Nanobody substitutions against cytochrome b5

The target is cytochrome b5 from Hymenobacteraceae, possibly a single domain of it: MELQEYTKSQLALRNGQDRDEIWVAYLGVIYDVTKSRLWRRGNHYEHWAGQDLTDELKDAPHTDYVFDKFDAVGVLKK

The starting nanobody, numbered sequentially along the chain: EVQLVESGGGLVQAGGSLRLSCVASGITVSRGGFAWYRQPPGNERDWVATIIGSKKLIADSVKGRFTVSRDNAKNTLYLQMNSLEPEDTATYYCWDYFREIWGQGTLVTVSS

The two are predicted to dock like this:
């Protein structure tokens, strides 16, 4: 798997609307959540598609592996 | 106080191997996300590898040559570098994604 750095703007395009992919970032890692219906338009997490969720999730327990079931596609560029 | 301290850098011939260590204090490496970056002379820092949860991510430029790991008992992150090339010459840094801290860096020089 080829993994790359992506900018925040590049991440934002993967929202299921601008592009078909749905990506989210957490703790600097970008995950492909496209197959999860919770992230699609009209669903519970729609507003989080293409977003960095670090600030929203970092205070909850056990969050470092919350996205383990999804493939990682890269890391956020600093 | 939270610190990350890199070590293991040095001069090595092309084709050789080195293992870099990043010893953490004030935090634990068993949880969260950590990365290795490198800064070649005169260039910006480039991402090399990340370890988070059960995942290990390796940049395409070093895939198959570098691996990343952690030893929770020693509170240490490792970067194993094999088949080194002159273009791997850089200062290598470890990074904590959650706390946004860098180590001081360790210099790797690969000679032909």
């Amino acid at each position: 798997m080829e993994l790359q750095e992506y900018t925040k703007s590049q991440l934002a395009l993967r929202n299921g609307q601008d592009r078909d992919e749905i990506w989210v970032a957490y703790l600097g890692v970008i995950y492909d959540v496209t197959k999860s219906r919770l992230w699609r338009r009209g669903n519970h997490y729609e507003h989080w598609a293409g977003q960095d969720l670090t600030d929203e999730l970092k205070d909850a327990p056990h969050t470092d592996y919350v996205f383990d079931k999804f493939d990682a596609v890269g890391v956020l560029k600093k | 106080e939270v610190q990350l301290v890199e070590s293991g850098g040095g001069l090595v011939q092309a084709g050789g191997s080195l293992r870099l260590s990043c010893v953490a204090s004030g935090i634990t490496v068993s949880r969260g996300g950590f990365a290795w970056y490198r800064q070649p002379p005169g260039n910006e820092r480039d991402w090399v590898a990340t370890i988070i949860g059960s995942k290990k991510l390796i940049a395409d430029s070093v895939k198959g040559r570098f691996t990343v790991s952690r030893d929770n008992a020693k509170n240490t992150l490792y970067l194993q570098m094999n088949s080194l090339e002159p273009e791997d010459t850089a200062t290598y840094y470890c990074w904590d994604y959650f706390r946004e801290i860098w180590g001081q860096g360790t210099l790797v020089t690969v000679s032909s």

All structures and binding outcomes here are computed, and none has been tested experimentally.

The Gly32→Ser/Lys55→Tyr variant is predicted to bind the target far worse than the starting design. In the original CDR1, the Gly32 backbone hydrogen-bonds to target Asp64. In CDR2, Lys55 lies against target Tyr31 and Asp68 and hydrogen-bonds to the backbone of Asp68 and Phe70. Tyrosine probably cannot replace an amine that serves two backbone groups, but the variant has no reliable pose, and either substitution could be responsible.

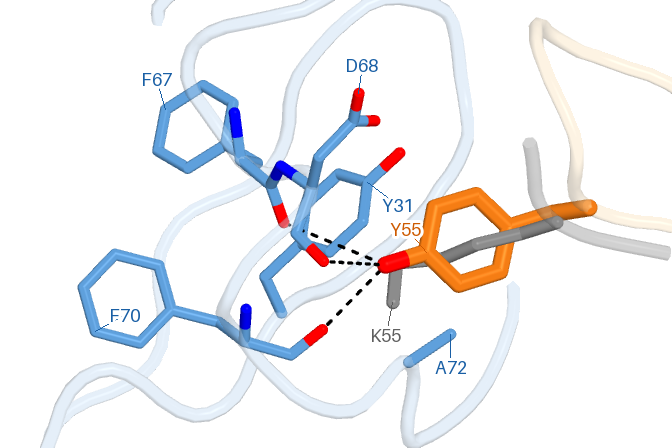
Lys55→Tyr near target Tyr31, Asp68 and Phe70, with the old side chain in gray, the new one in orange and target residues in blue. In every panel, a dashed line is a polar contact in that particular model; the discussion ignores those that don't recur across predictions.

Next comes Ile52→Phe/Leu57→Met, both in CDR2. The predicted outcome is a large loss of affinity. Ile52 normally rests on target Leu27 and Val29, and Leu57 on target Leu3 and Ala72. Both replacements are still hydrophobic, yet no convincing complex forms, which suggests that shape matters here too.

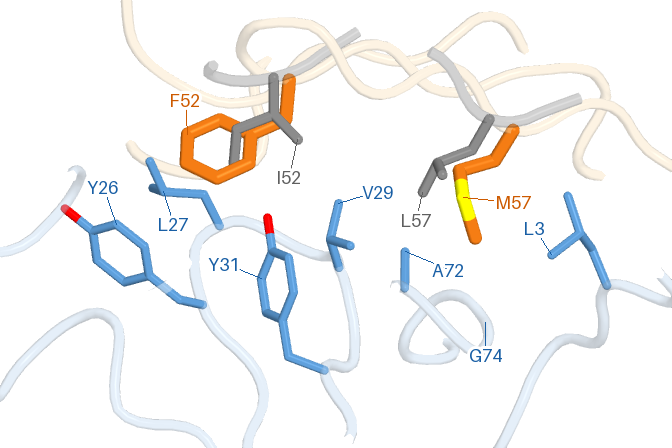
Ile52→Phe/Leu57→Met with target Leu3, Leu27, Val29 and Ala72.

For binding to the target, Tyr97→Glu/Phe98→Leu in CDR3 is predicted to be beneficial. Tyr97 touches target Leu27 and Gly28, whereas glutamate keeps the Leu27 contact and adds a salt bridge to target Lys78. Leu98 retains the phenylalanine's contact with target Lys58 and also reaches Leu27. The new charge pair and packing plausibly outweigh what is lost: Arg31's contacts with target Asp64 and Tyr65, and Ile52's with Val29. This becomes the best design so far.

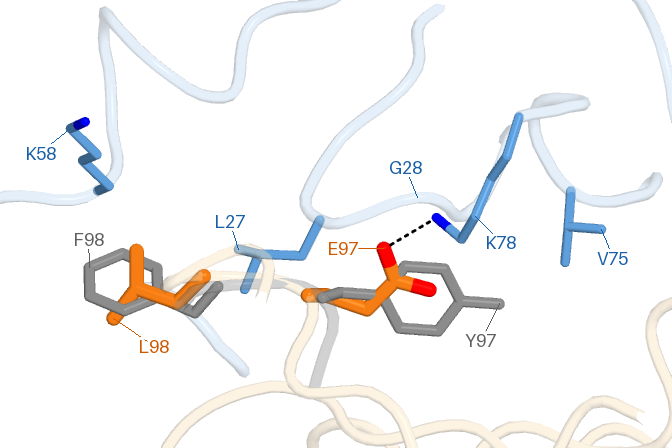
Tyr97→Glu/Phe98→Leu with target Leu27, Gly28, Lys58 and Lys78.

Built on that, the Gly33→Ala/Thr50→Gln variant is expected to bind far worse. Gly33 in CDR1 only grazes target Leu27, and Thr50 in CDR2 only grazes target Val29 and Val75. Larger side chains might fill those gaps, but this design cannot be placed with confidence, and the contacts do not say why.

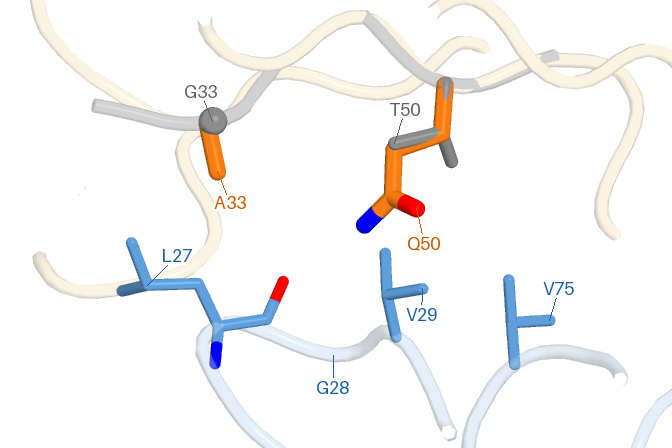
Gly33→Ala/Thr50→Gln laid onto the earlier pose, near target Leu27, Val29 and Val75.

With Arg31→Leu/Thr50→Tyr, the prediction is a large drop in affinity. Arg31 in CDR1 sits loosely by target Ala60, His62 and Asp64, so leucine removes a positive charge near an acid. Tyrosine may also be too bulky beside target Val29 and Val75. With no dependable pose, both remain guesses.

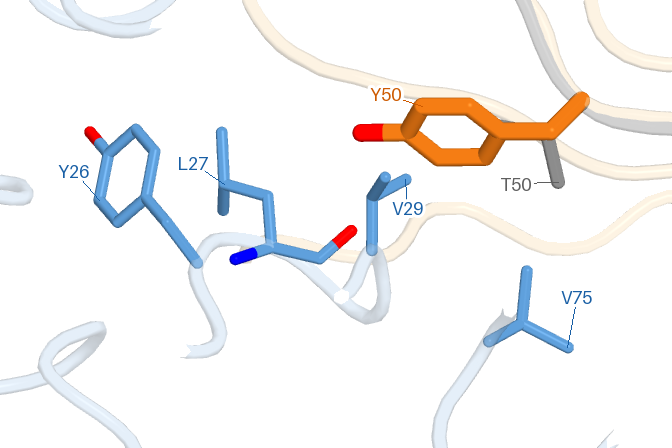
Thr50→Tyr laid onto the earlier pose, near target Leu27, Val29 and Val75.

Gly33→Leu/Thr50→Tyr is computed to be strongly detrimental. It adds bulk at two positions that only brush target Leu27, Val29 and Val75, and no credible complex emerges. Crowding is a reasonable inference, and Tyr50 is shared with the previous design, though it is never tested alone.

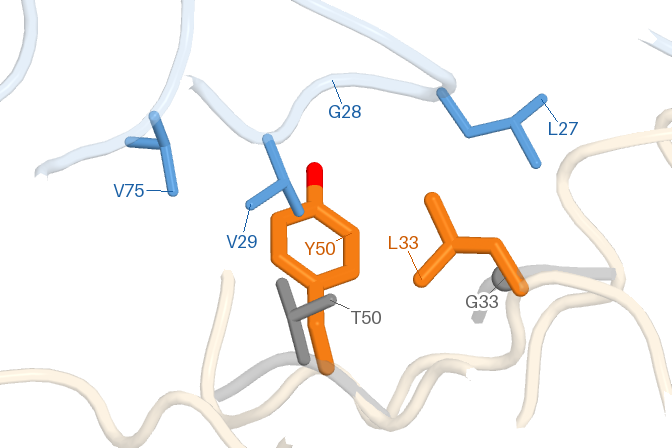
Gly33→Leu/Thr50→Tyr with target Leu27, Gly28, Val29 and Val75.

The Gly32→Asp/Leu98→Lys variant is predicted to bind about as well as the best design so far, and is not kept. Asp32 loses the backbone hydrogen bond to target Asp64, and Lys98 keeps target Leu27 but leaves Lys58, both consistent with like charges avoiding each other. Ser54 loses its hydrogen bond to target Asp68, but Arg31 gains a salt bridge there, and Ile52 trades Leu27 for Val29. The shifts appear to cancel.

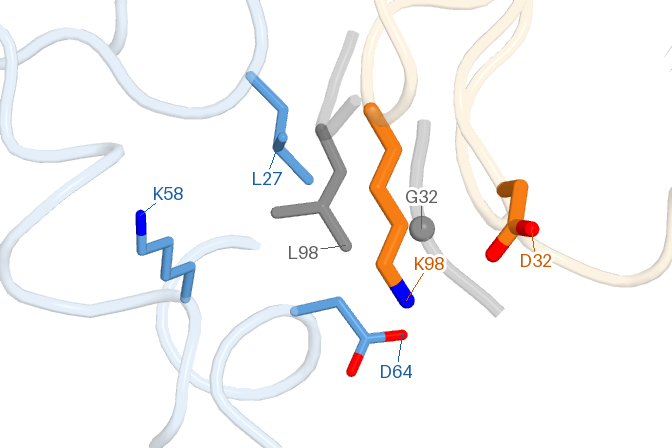
Gly32→Asp/Leu98→Lys with target Leu27, Lys58 and Asp64.

Then there is Leu57→Phe/Glu97→Ile. The predicted outcome is a large loss of affinity. Leu57 fits among target Leu3, Val29 and Ala72, where a ring may be awkward, and isoleucine cannot make Glu97's salt bridge to target Lys78. No trustworthy pose remains to separate the two effects.

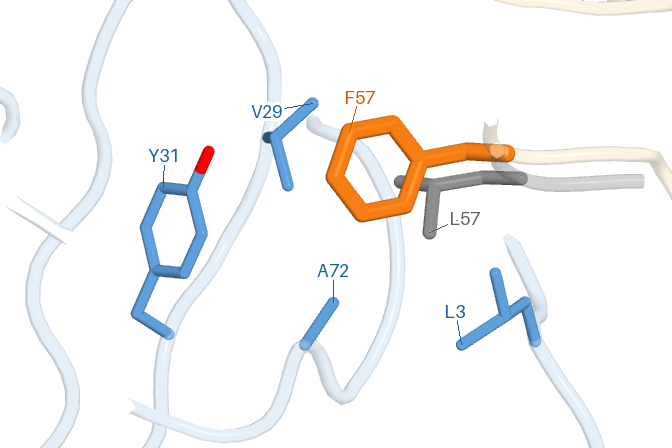
Leu57→Phe with target Leu3, Val29, Tyr31 and Ala72.

For modelled binding, Gly32→Gln/Gly33→Ser/Thr50→Ala/Gly53→Arg is highly detrimental. Three glycines gain side chains, including Gly53 in CDR2, which skims target Asp64, Tyr65 and Asp68, while position 50 shrinks beside target Val29. Arginine might seem suited to those acids, but the pose becomes unreliable, perhaps because the loops lose flexibility or room.

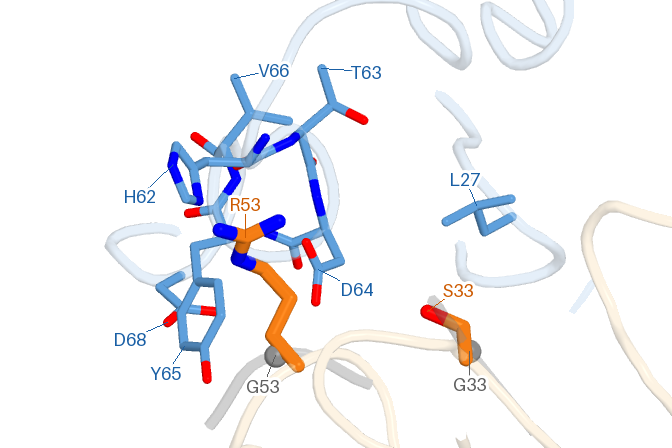
Gly33→Ser/Gly53→Arg laid onto the earlier pose, near target Leu27, Asp64, Tyr65 and Asp68.

The Ile52→Met/Ile58→Leu variant is expected to bind about equally well. Ile52 contacts only target Leu27, while the longer, flexible methionine also reaches Val29 and Asp64. Its CDR2 neighbour at 58 hardly meets target Leu3 in either form. The extra contacts bring no evident gain, and neither substitution is kept.

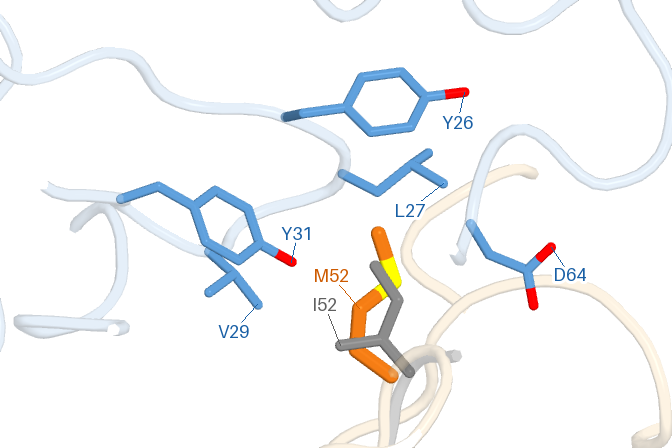
Ile52→Met with target Leu27, Val29 and Asp64.

For Thr28→Ser/Phe34→Trp, the prediction is essentially no change in affinity. Neither CDR1 position makes lasting contact with the target before or after, which probably explains the tolerance. The best design so far stays as it is.

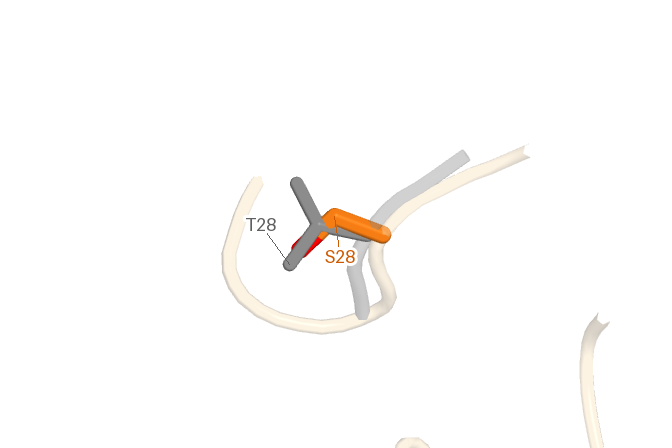
Thr28→Ser, with no target residue close enough to be drawn.

Thr50→Gln/Glu97→Asn is predicted to be beneficial for binding. Glutamine lies properly against target Val29, which threonine only grazes. Asn97 gives up the salt bridge to target Lys78 but stays on Leu27 and hydrogen-bonds to its backbone, as an amide can. Ile52 also gains target Val29 and Asp64, and framework Trp47 gains Gln4, while Leu57 loses Val29. A closer fit around this patch may explain the gain, and the pair joins the best design so far.

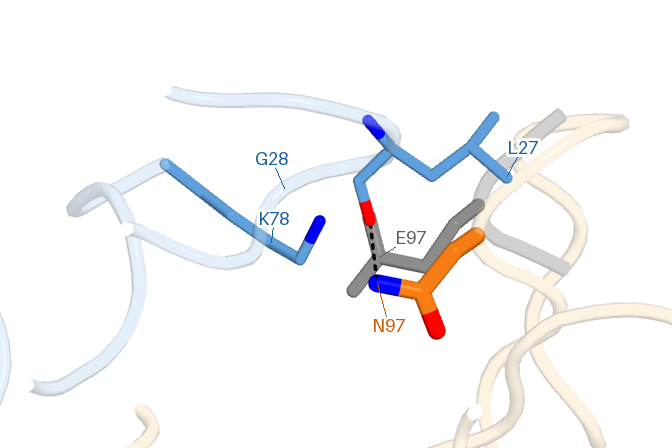
Glu97→Asn with target Leu27, Gly28 and Lys78.

The Lys56→Arg/Asn97→Glu variant is predicted to bind worse. Position 56 in CDR2 stays clear of the target either way. Glu97 recovers the salt bridge to target Lys78, and Gln50 takes over the hydrogen bond to the Leu27 backbone. However, Ile52 loses target Val29, Trp47 loses Gln4, and framework Asp60 loses a backbone hydrogen bond to Leu3. The salt bridge alone apparently does not ensure a gain.

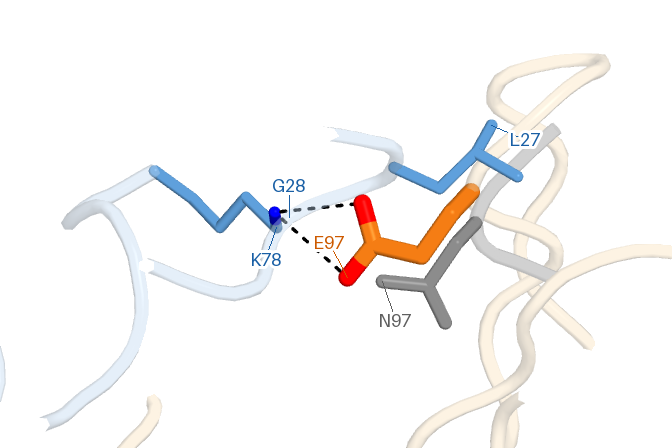
Asn97→Glu with target Leu27, Gly28 and Lys78.

Next is Gly32→Lys/Gly53→Lys/Asn97→Arg/Leu98→Trp. The predicted outcome is a large loss of affinity, with no reliable pose. Both glycines hydrogen-bond to target Asp64 through their backbones, an approach that long side chains could disturb. Arg97 replaces the amide bonded to target Leu27 with a positive charge near Lys78, and Trp98 adds bulk against Leu27. Any of these could contribute.

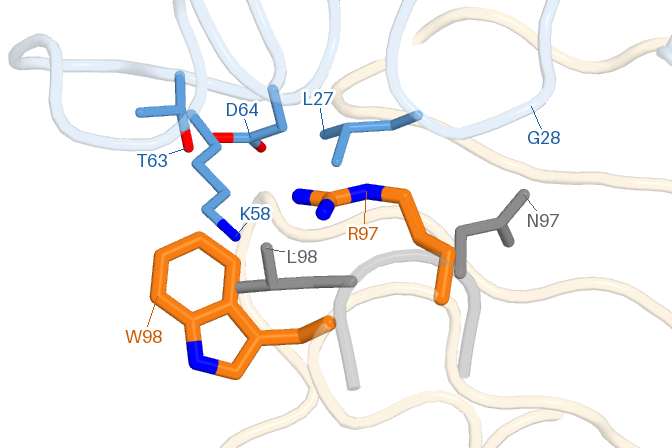
Asn97→Arg/Leu98→Trp laid onto the earlier pose, near target Leu27, Lys58 and Lys78.

For binding to the target, Asn97→Glu/Glu100→Gln is computed to be strongly detrimental. Asn97's hydrogen bond to target Leu27 is removed, along with a CDR3 charge that has no steady partner on the target. The complex can no longer be placed confidently. Since Glu97 is accommodated in other designs, the contacts do not explain so large a drop.

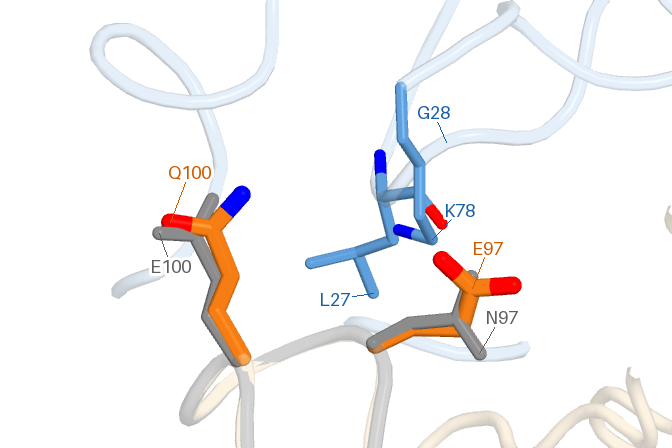
Asn97→Glu/Glu100→Gln laid onto the earlier pose, near target Leu27, Gly28 and Lys78.

The Arg31→Lys/Gly33→Ala/Phe34→Thr/Asn97→Glu variant is predicted to bind better, and becomes the best design so far. Ala33 sets its methyl group on target Leu27, which glycine does not steadily reach. Glu97 lies against target Leu27 and Gly28 and pairs with Lys78, although it nears Asp52. Gln50 leaves target Val29 to hydrogen-bond with the Leu27 backbone, Leu57 regains Val29, and Gly32 loses its bond to Asp64.

Lys31, like the arginine, is only lightly engaged, and position 34 still makes no steady contact. Yet these two are the only differences from the earlier Gly33→Ala/Thr50→Gln design, so they may act indirectly, perhaps by shaping CDR1.

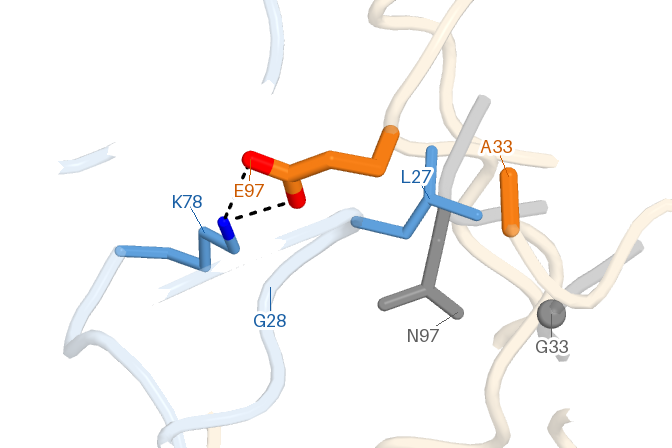
Gly33→Ala/Asn97→Glu with target Leu27, Gly28 and Lys78.

With Thr28→Ser/Lys31→Arg/Gln50→Thr/Glu100→Asp, the prediction is a large loss of affinity. Ser28 stays away from the target, while Arg31 gains a salt bridge to target Asp64 and Asp100 gains one to Lys78. But Thr50 cannot reproduce the glutamine's hydrogen bond to target Leu27, and Gly53 and Ser54 lose backbone hydrogen bonds to target Asp64 and Asp68. Those bonds seem to be worth more than the added charge pairs.

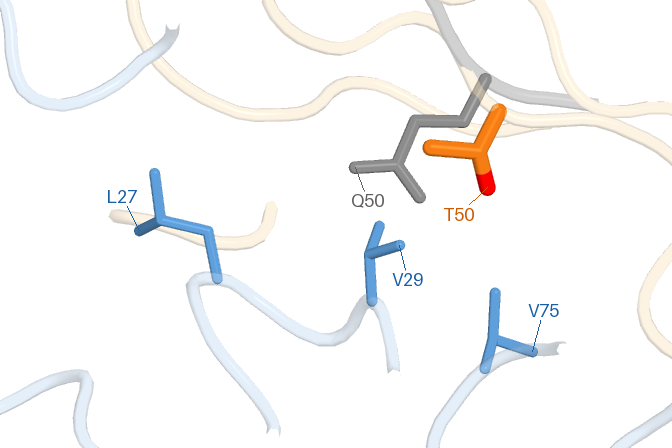
Gln50→Thr with target Leu27, Val29 and Val75.

The best design overall carries Arg31→Lys/Gly33→Ala/Phe34→Thr/Thr50→Gln/Tyr97→Glu/Phe98→Leu. It is predicted to bind far better than the starting nanobody, with moderate confidence in the modelled interface.

Its sequence is: EVQLVESGGGLVQAGGSLRLSCVASGITVSKGATAWYRQPPGNERDWVAQIIGSKKLIADSVKGRFTVSRDNAKNTLYLQMNSLEPEDTATYYCWDELREIWGQGTLVTVSS

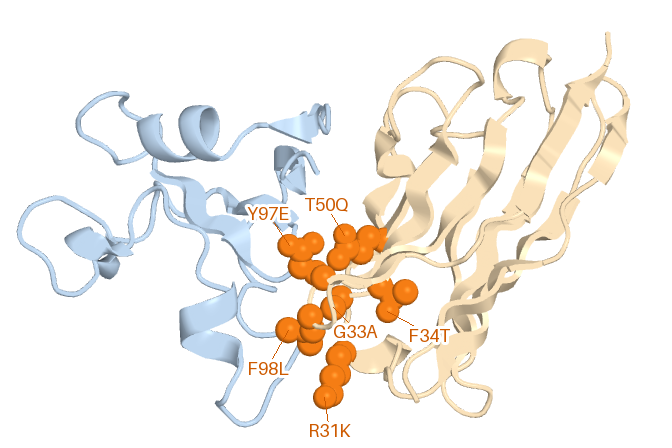
The whole final complex, with the target in pale blue, the binder in pale orange and side chains that differ from the start as orange spheres.

The predictions favor a binder that surrounds target Leu27 and Val29 with modestly sized side chains: alanine at 33, isoleucine at 52 (methionine is tolerated), and leucine at 57 and 98. They also favor an amide that hydrogen-bonds to the Leu27 backbone, supplied by Gln50 or Asn97. Glu97 can pair with target Lys78, but its value depends on the other substitutions.

Around that centre, the favored designs keep Gly53, Ser54 and Lys55 for hydrogen bonds to target Asp64, Asp68 and Phe70. The unchanged nanobody residues matter to the modelled interface too: Trp47 covers target Leu3, Glu5 and Val75, while Tyr37, Trp95 and Trp102 lie against Lys78.

The predictions argue against aromatic rings at 50, 52, 55 or 57, long basic side chains at 53, and salt bridges gained at the expense of backbone hydrogen bonds. Every substitution was tested in company, so these preferences are inferences from combinations.